Scientist: The target is mouse Ephrin-A1: ADRHIVFWNSSNPKFREEDYTVHVQLNDYLDIICPHYEDDSVADAAMERYTLYMVEHQEYVACQPQSKDQVRWNCNRPSAKHGPEKLSEKFQRFTPFILGKEFKEGHSYYYISKPIYHQESQCLKLKVTVNGKITHNPQAHVNPQEKRLQADDPEVQVLHSIGYS

The starting minibinder is: MKEKIYKLLKKLSQSGNYKVIRYGDYISIFMKDDDGEEIALFVFPVDSLESEKIIKFLEKLLQ

Predicted structure:
């Protein structure tokens, strides 16, 4: 399983790109690194703090969660003595828990944030795509030519390349 | 309803299998996965509108 790292702060230039996307495989980890300030050069009121939400595509486009119950993460300790908080999400397919999150191959999941206390006009948002689902018709069992899928499958492009450019 | 959730959270924390932390207006529950990595299991606001679902979730974890 691979580990993917996202630094969640307004200084990260990836958030200025059109659609910051991280591609993961099932059972990979995503570490969201919260803002952290080691010295006194940043006033406490200016320190970035975020509530992170996992949302649907419509809310991701609008940068607006529908409910506080969509909260997925809370970055509210920017001066922790032991360094930045690292919040890890495992992209696992199954969980025995009713409210536990299950992640499916070939699907995308969306995170947005809202600042806590500080001023921020930029929408920090992230798309995470779980790679690798058979997206083929029923004949995919034994058709190697069908498995190349380069002819007419735009989902292959979304799954393999778009988020890392 | 809040009192019941806090009683369940206390039992969950005492079980030794989960870490329960309150960050301001949110409660976070962590567990170790099969590889020993600490991962976030569930986060909810202290004034959640879904309190009955949270109670069922916590009761399932305590089984």
């Amino acid at each position: 399983a691979d580990r993917h790292i996202v630094f969640w702060n307004s200084s990260n230039p990836k958030f200025r790109e059109e659609d910051y996307t991280v591609h993961v495989q099932l059972n990979d980890y995503l570490d969201i690194i919260c803002p952290h300030y080691e010295d006194d050069s940043v006033a406490d009121a200016a320190m970035e703090r975020y509530t992170l939400y996992m949302v649907e595509h419509q809310e991701y486009v609008a940068c607006q969660p529908q409910s506080k119950d969509q909260v997925r993460w809370n970055c509210n300790r920017p001066s922790a003595k032991h360094g930045p908080e690292k919040l890890s999400e495992k992209f696992q397919r199954f969980t025995p828990f009713i409210l536990g999150k299950e992640f499916k191959e070939g699907h995308s999941y969306y995170y947005i944030s809202k600042p806590i206390y500080h001023q921020e006009s930029q929408c920090l948002k992230l798309k995470v795509t779980v790679n690798g689902k058979i997206t083929h018709n029923p004949q995919a069992h034994v058709n190697p030519q069908e498995k190349r899928l380069q002819a007419d499958d735009p989902e292959v492009q979304v799954l393999h390349s778009i988020g890392y450019s | 309803m809040k009192e019941k959730i806090y009683k369940l959270l206390k039992k969950l924390s005492q079980s030794g299998n989960y870490k329960v932390i309150r960050y301001g207006d949110y409660i976070s529950i962590f567990m170790k996965d099969d590889d020993g990595e600490e991962i976030a299991l569930f986060v909810f606001p202290v004034d959640s509108l879904e309190s009955e679902k949270i109670i069922k979730f916590l009761e399932k974890l305590l089984q």

All structures and binding changes discussed here are computed predictions, not experimental observations.

What does E37F+A40V+F42L+L49P do to the binder?

Colleague: Predicted affinity falls. Three replacements lie in the binder's third strand and one in a loop. Neither this mutant nor the start can be placed reliably on the target, so contacts cannot explain the loss.

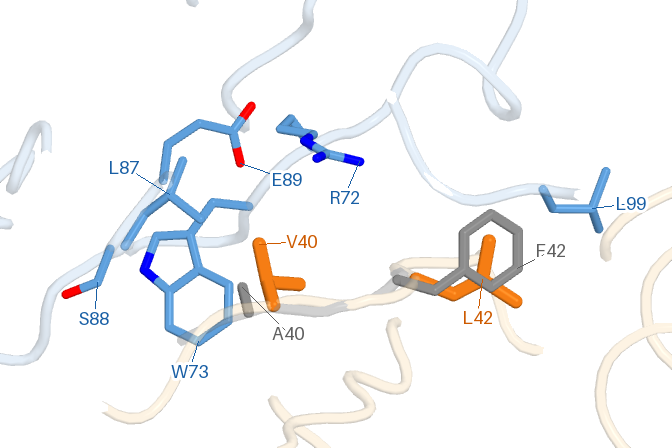
A40V+F42L near target R72, L87, S88 and L99, with old side chains gray, new ones orange and target residues blue. Here and below, any dashes link polar atoms that lie close in one sampled model; the text counts only contacts that most of the models share.

Scientist: What about Y23Q+V43T, again from the start?

Colleague: A large predicted gain, making this the best design so far. The binder now has a defined position. Its loop residue Q23 rests against target W73 and R77 and hydrogen-bonds with N74 and E85. In the third strand, T43 meets target V71 and R72 and bonds to the R72 backbone. Threonine adds a hydroxyl to a valine-like shape, which plausibly suits that spot, but either replacement could be responsible.

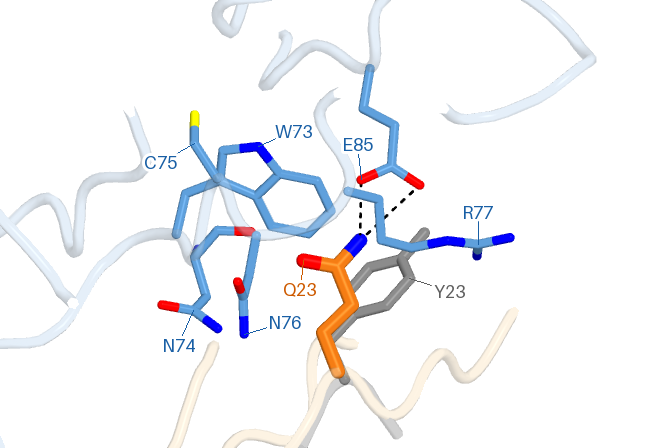
Y23Q beside target W73, N74, R77 and E85.

Scientist: Keeping those, what if we add I39A+L41F+F42L+K56L?

Colleague: Predicted affinity falls sharply. In the third strand, alanine hardly reaches target Y29 and K90, which binder I39 covered, and position 42 shifts from target L99 to F97. Binder Q23 also loses hydrogen bonds, so the damage may extend beyond the replaced sites.

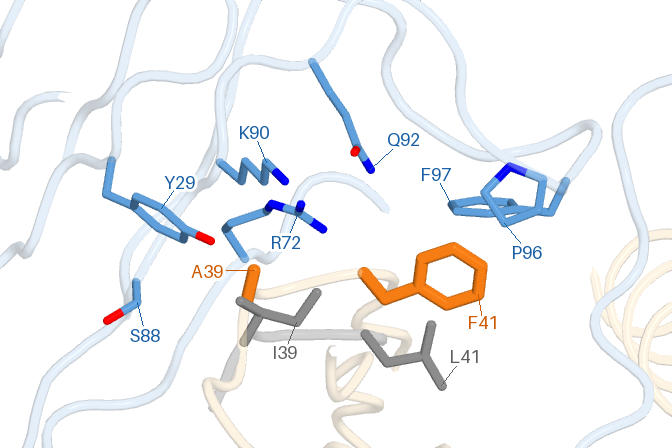
L41F+I39A with target Y29, K90, P96 and F97.

Scientist: And K2R+E37M+F42L+F57T?

Colleague: That gives a predicted loss. Binder M37 still lies against target Y29 but, being uncharged, cannot keep the salt bridge to target R3, a likely cost. In the second helix, T57 trades phenylalanine's packing against target L99 for a hydrogen bond to its backbone.

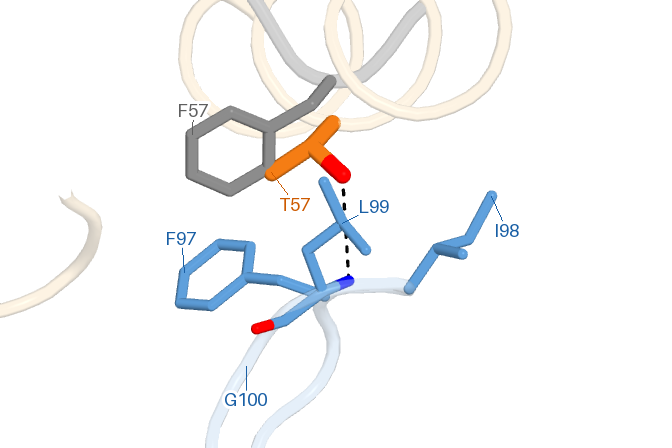
F57T near target F97, I98 and L99.

Scientist: How does Q23L+Y26I+F30W+T43L fare?

Colleague: The predicted loss is large, and the binding mode becomes uncertain. Leucines cannot supply the side-chain hydrogen bonds of binder Q23 and T43. The second strand changes too, where Y26 covered target T51, V71 and N74, and F30 met target W73, so several causes are possible.

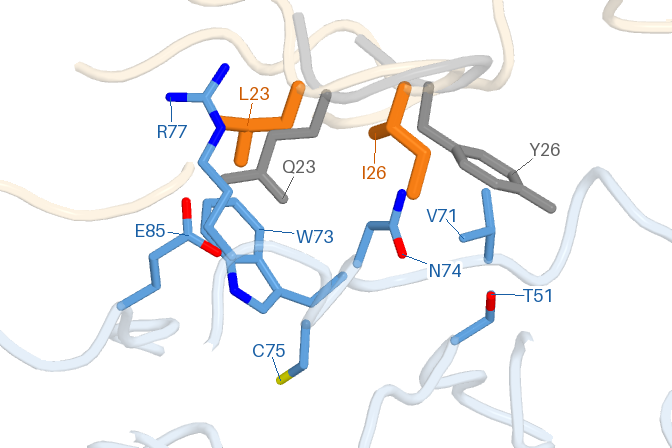
Q23L+Y26I with target T51, V71, N74 and E85.

Scientist: What happens with S28L+D35L+E37L+E50Y?

Colleague: Predicted affinity falls steeply, leaving no dependable structure of the complex. The binder gives up the E37 charge that paired with target R3, and its small S28, which sat against target W73, gains bulk. Either could hurt.

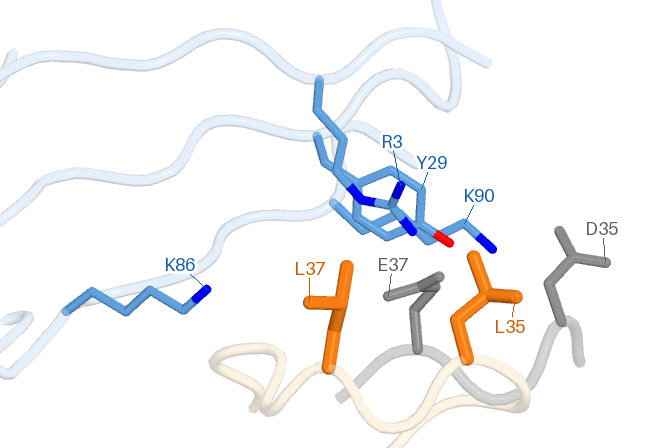
E37L+D35L near target R3, Y29 and K90.

Scientist: And with Q23M+T43Y+S48A+K60S?

Colleague: Another large predicted loss, again without a reliable placement. Alanine removes the loop hydroxyl that bonded to target D69, methionine removes the amide of binder Q23, and tyrosine may be too big for the site beside target V71 and R72.

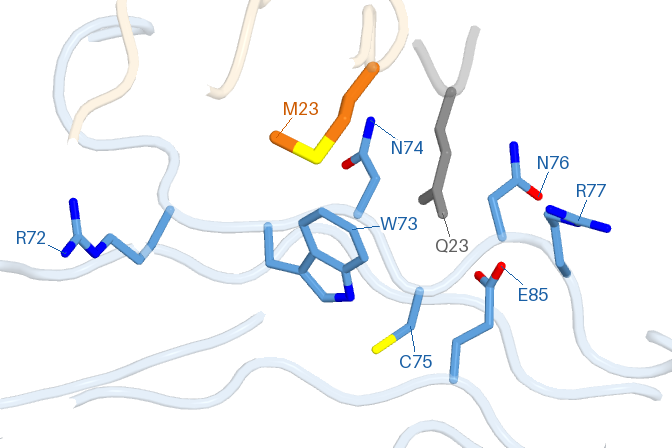
Q23M beside target W73, N74, R77 and E85.

Scientist: What does D35E+A40L do?

Colleague: It lowers predicted affinity. Binder L40 keeps alanine's backbone pairing with target S88 and its contact with L87, and also reaches target R72. Binder position 35 stays at the margin of the interface. These contacts do not explain the loss.

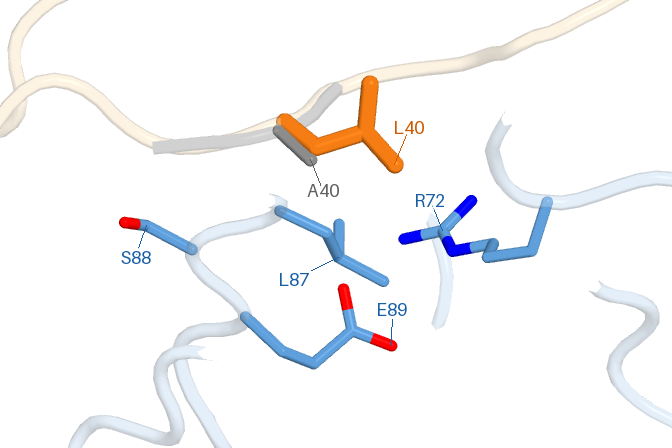
A40L near target R72, L87 and S88, with the old binder superimposed on the new pose.

Scientist: How about A40N+L41F+E50K+F57T?

Colleague: Predicted affinity falls. Binder N40 adds hydrogen bonds with target R72 and S88, but position 41 loses its own bond to R72, and binder Q23 lets go of target R77 and E85. New hydrogen bonds in one place need not improve the whole interface.

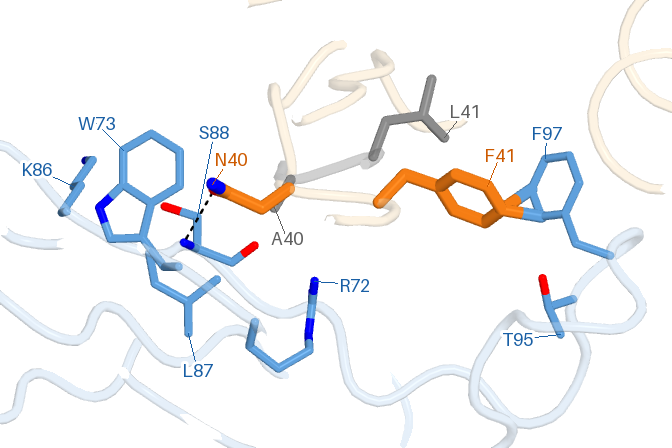
A40N+L41F with target R72, L87, S88 and F97.

Scientist: And K11E+I39V+A40V+K60Q?

Colleague: Predicted affinity rises, and this becomes the best design so far. In the second helix, K60 only leaned on target I98, whereas Q60 hydrogen-bonds to the backbone of target P96 and I98 and contacts F97. An amide seems well suited to that loop. Binder V40 adds contact with target R72, V39 stays on target Y29, and E11 has no lasting partner. The credit cannot be divided among them.

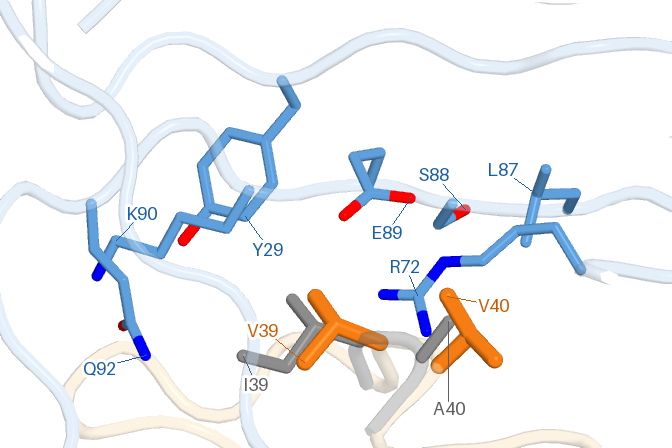
A40V+I39V with target Y29, R72, L87 and S88.

Scientist: From that design, what does V20I+E37M+L41F+F57T give?

Colleague: A large predicted loss. The salt bridge to target R3 disappears, and binder Q23 loses its backbone bond to target N74 and its contact with R77. Binder F41 extends to target G100, but that apparently does not compensate.

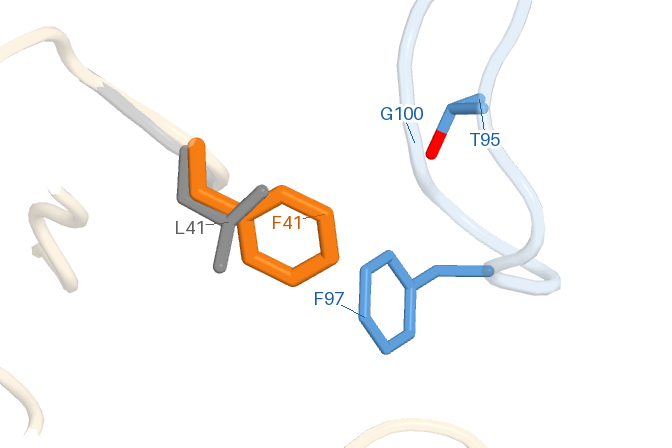
L41F near target T95, F97 and G100.

Scientist: What about V40H+F44Y+D47F+Q60I?

Colleague: Predicted affinity drops a long way. The binder's loop loses the salt bridge between its D47 and target K68, and isoleucine cannot make the bonds from binder Q60 to the target backbone. Those losses may outweigh the new bonds from binder H40 to target R72.

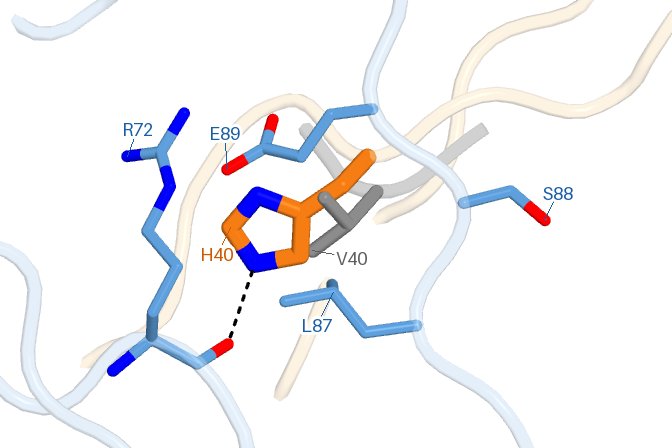
V40H beside target R72, L87 and S88.

Scientist: And Y26L+L41Q+T43Y+S48H?

Colleague: A heavy predicted loss, with no trustworthy binding position. Every replaced residue had a target partner: Y26 lay over T51, V71 and N74, L41 met F97, T43 bonded to R72, and S48 bonded to D69. No single cause can be picked out.

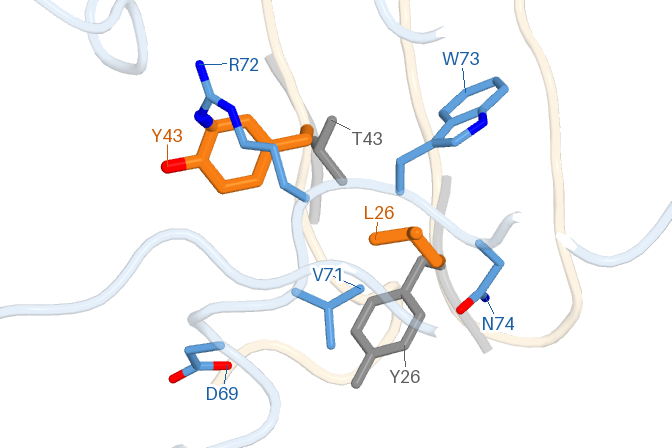
Y26L+T43Y near target V71, R72 and N74, with the old binder superimposed on the new pose.

Scientist: How does S28M+P45I+L49K+K56F compare?

Colleague: Predicted affinity falls slightly. Binder I45 loses proline's contact with target D69, and position 49 loses its backbone bond to the same residue. Added packing, from M28 to target N74 and from F56 to target I98, may partly offset that.

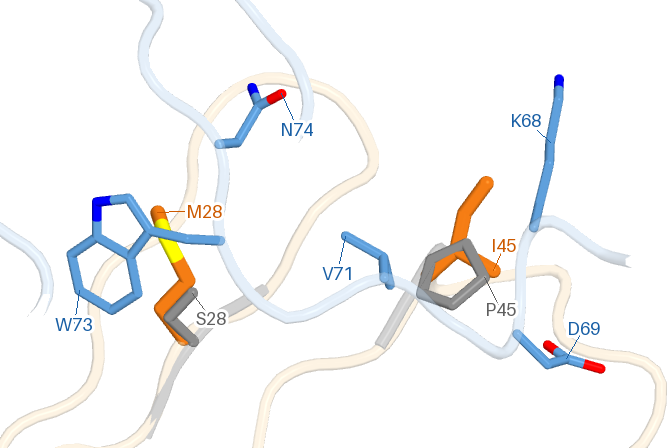
P45I+S28M with target K68, D69, W73 and N74.

Scientist: What comes of E37I+T43D?

Colleague: A large fall in predicted affinity. Both third-strand positions still touch the target, but I37 has no salt bridge to target R3, and D43 has no bond to the target R72 backbone. Charged aspartate lacks threonine's hydrogen-bond donor, which suggests that polarity alone is not enough there.

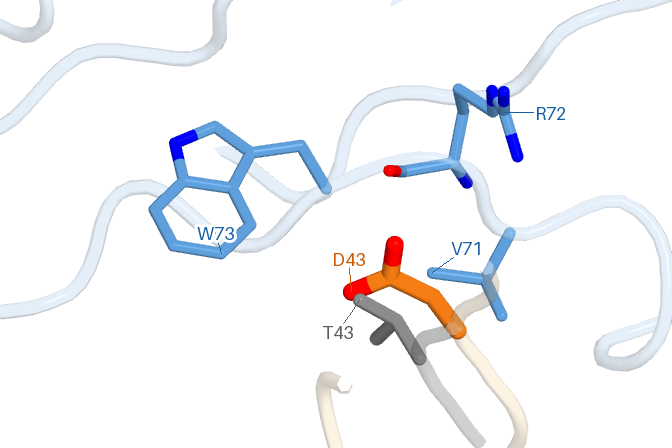
T43D beside target V71, R72 and W73.

Scientist: And Q23F+L41F+E50K+F57T?

Colleague: The predicted loss is large. Binder F23 lies against target W73 and N74 without glutamine's hydrogen bonds, and binder Y26 comes away from target T51 and N74. A ring at position 23 may fit poorly, although the other three replacements also featured together in an earlier loss.

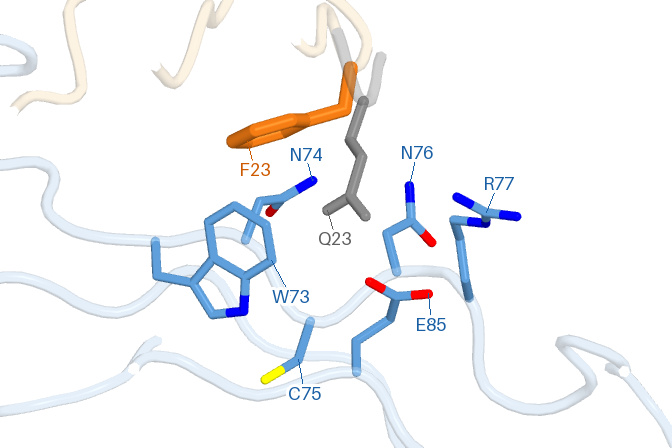
Q23F near target W73, N74, R77 and E85.

Scientist: What about Q23T+F30D+V39H+I54K?

Colleague: Predicted affinity is essentially unchanged, so the best design so far stays. Binder T23 gives up target E85 but adds hydrogen bonds to N74, suggesting that another polar side chain can serve. Binder D30 still meets target W73, and H39 still meets target Y29.

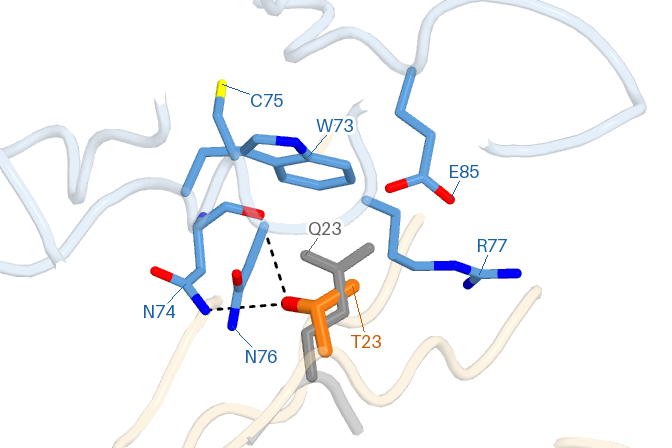
Q23T beside target N74, R77 and E85.

Scientist: How does R22D+D35E+V46I+E50L fare?

Colleague: It brings a slight predicted gain and becomes the best design so far. In the binder's loop, E50 held a negative charge near target D69. Leucine keeps the contact without that repulsion, a plausible contributor. Binder D22 and I46 have no steady partners, and E35 only grazes target Y29. Meanwhile binder Q23 leaves target R77 and E85 and rearranges its bonds to N74.

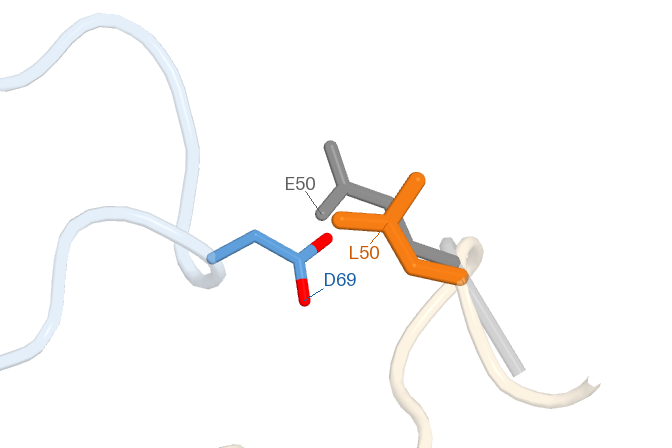
E50L next to target D69.

Scientist: Building on that, what does I27T+M31Y+L49K+F57T do?

Colleague: Predicted affinity stays about level, and the mutant is not kept. In the second strand, Y31 swaps methionine's contact with target F97 for a hydrogen bond to target Q92. Binder T57 leaves target I98 but bonds to the L99 backbone, while binder K53 and I54 pick up contacts with those two residues. F57T thus appears tolerable here, despite its presence in earlier losses.

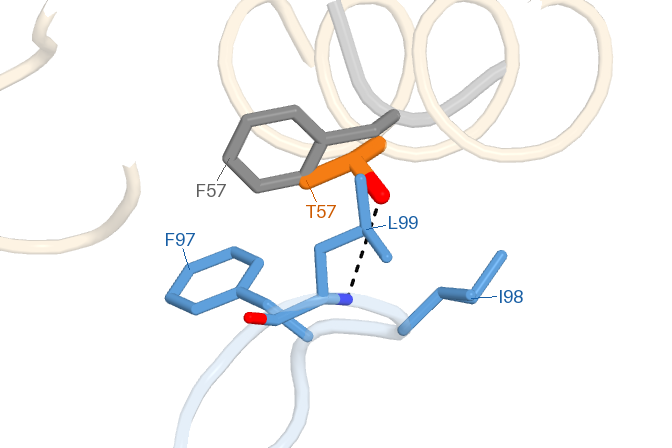
F57T with target F97, I98 and L99.

Scientist: Which design is best overall?

Colleague: The one combining Y23Q+V43T, K11E+I39V+A40V+K60Q and R22D+D35E+V46I+E50L. Its predicted affinity is far above that of the start, and its interface is modelled with confidence.

Its sequence is: MKEKIYKLLKELSQSGNYKVIDQGDYISIFMKDDEGEEVVLFTFPIDSLLSEKIIKFLEQLLQ

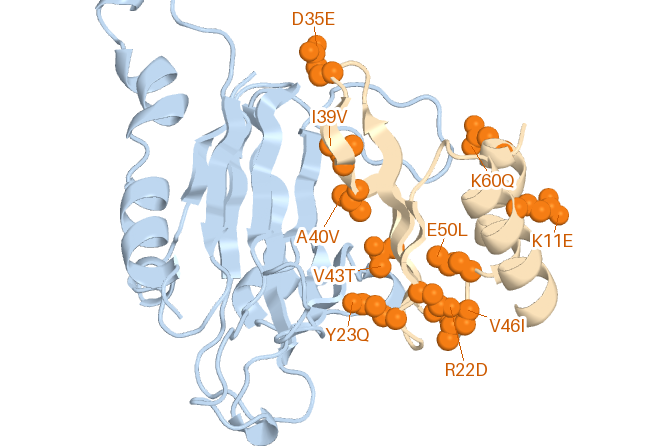
The final complex, with the target pale blue, the binder pale orange and side chains that differ from the start as orange spheres.

Scientist: So what does this target want from a binder?

Colleague: The predictions favor a third strand that pairs with the target S88 backbone through position 40, with a compact hydrogen-bond donor, T43, at target R72 and an acid, E37, at target R3. Valine at binder position 40 accompanies a gain, while leucine, asparagine and histidine accompany losses. At binder position 23, they favor glutamine or threonine bonding to target N74.

Around these, the modelled interface uses binder Y26 against target T51 and V71, and hydrophobic L41, F42 and F57 against the target's F97 to L99 loop, whose backbone also takes a bond from binder Q60. Binder D33 and D34 pair with target K90, and D47 with target K68. Near target D69, the predictions favor the binder's S48 hydroxyl and, tentatively, an uncharged L50.

They argue against hydrophobic residues at binder positions 23 and 37, bulky or acidic ones at 43, and L41F or F42L. Since every mutant combines replacements, these preferences are inferred from recurring patterns.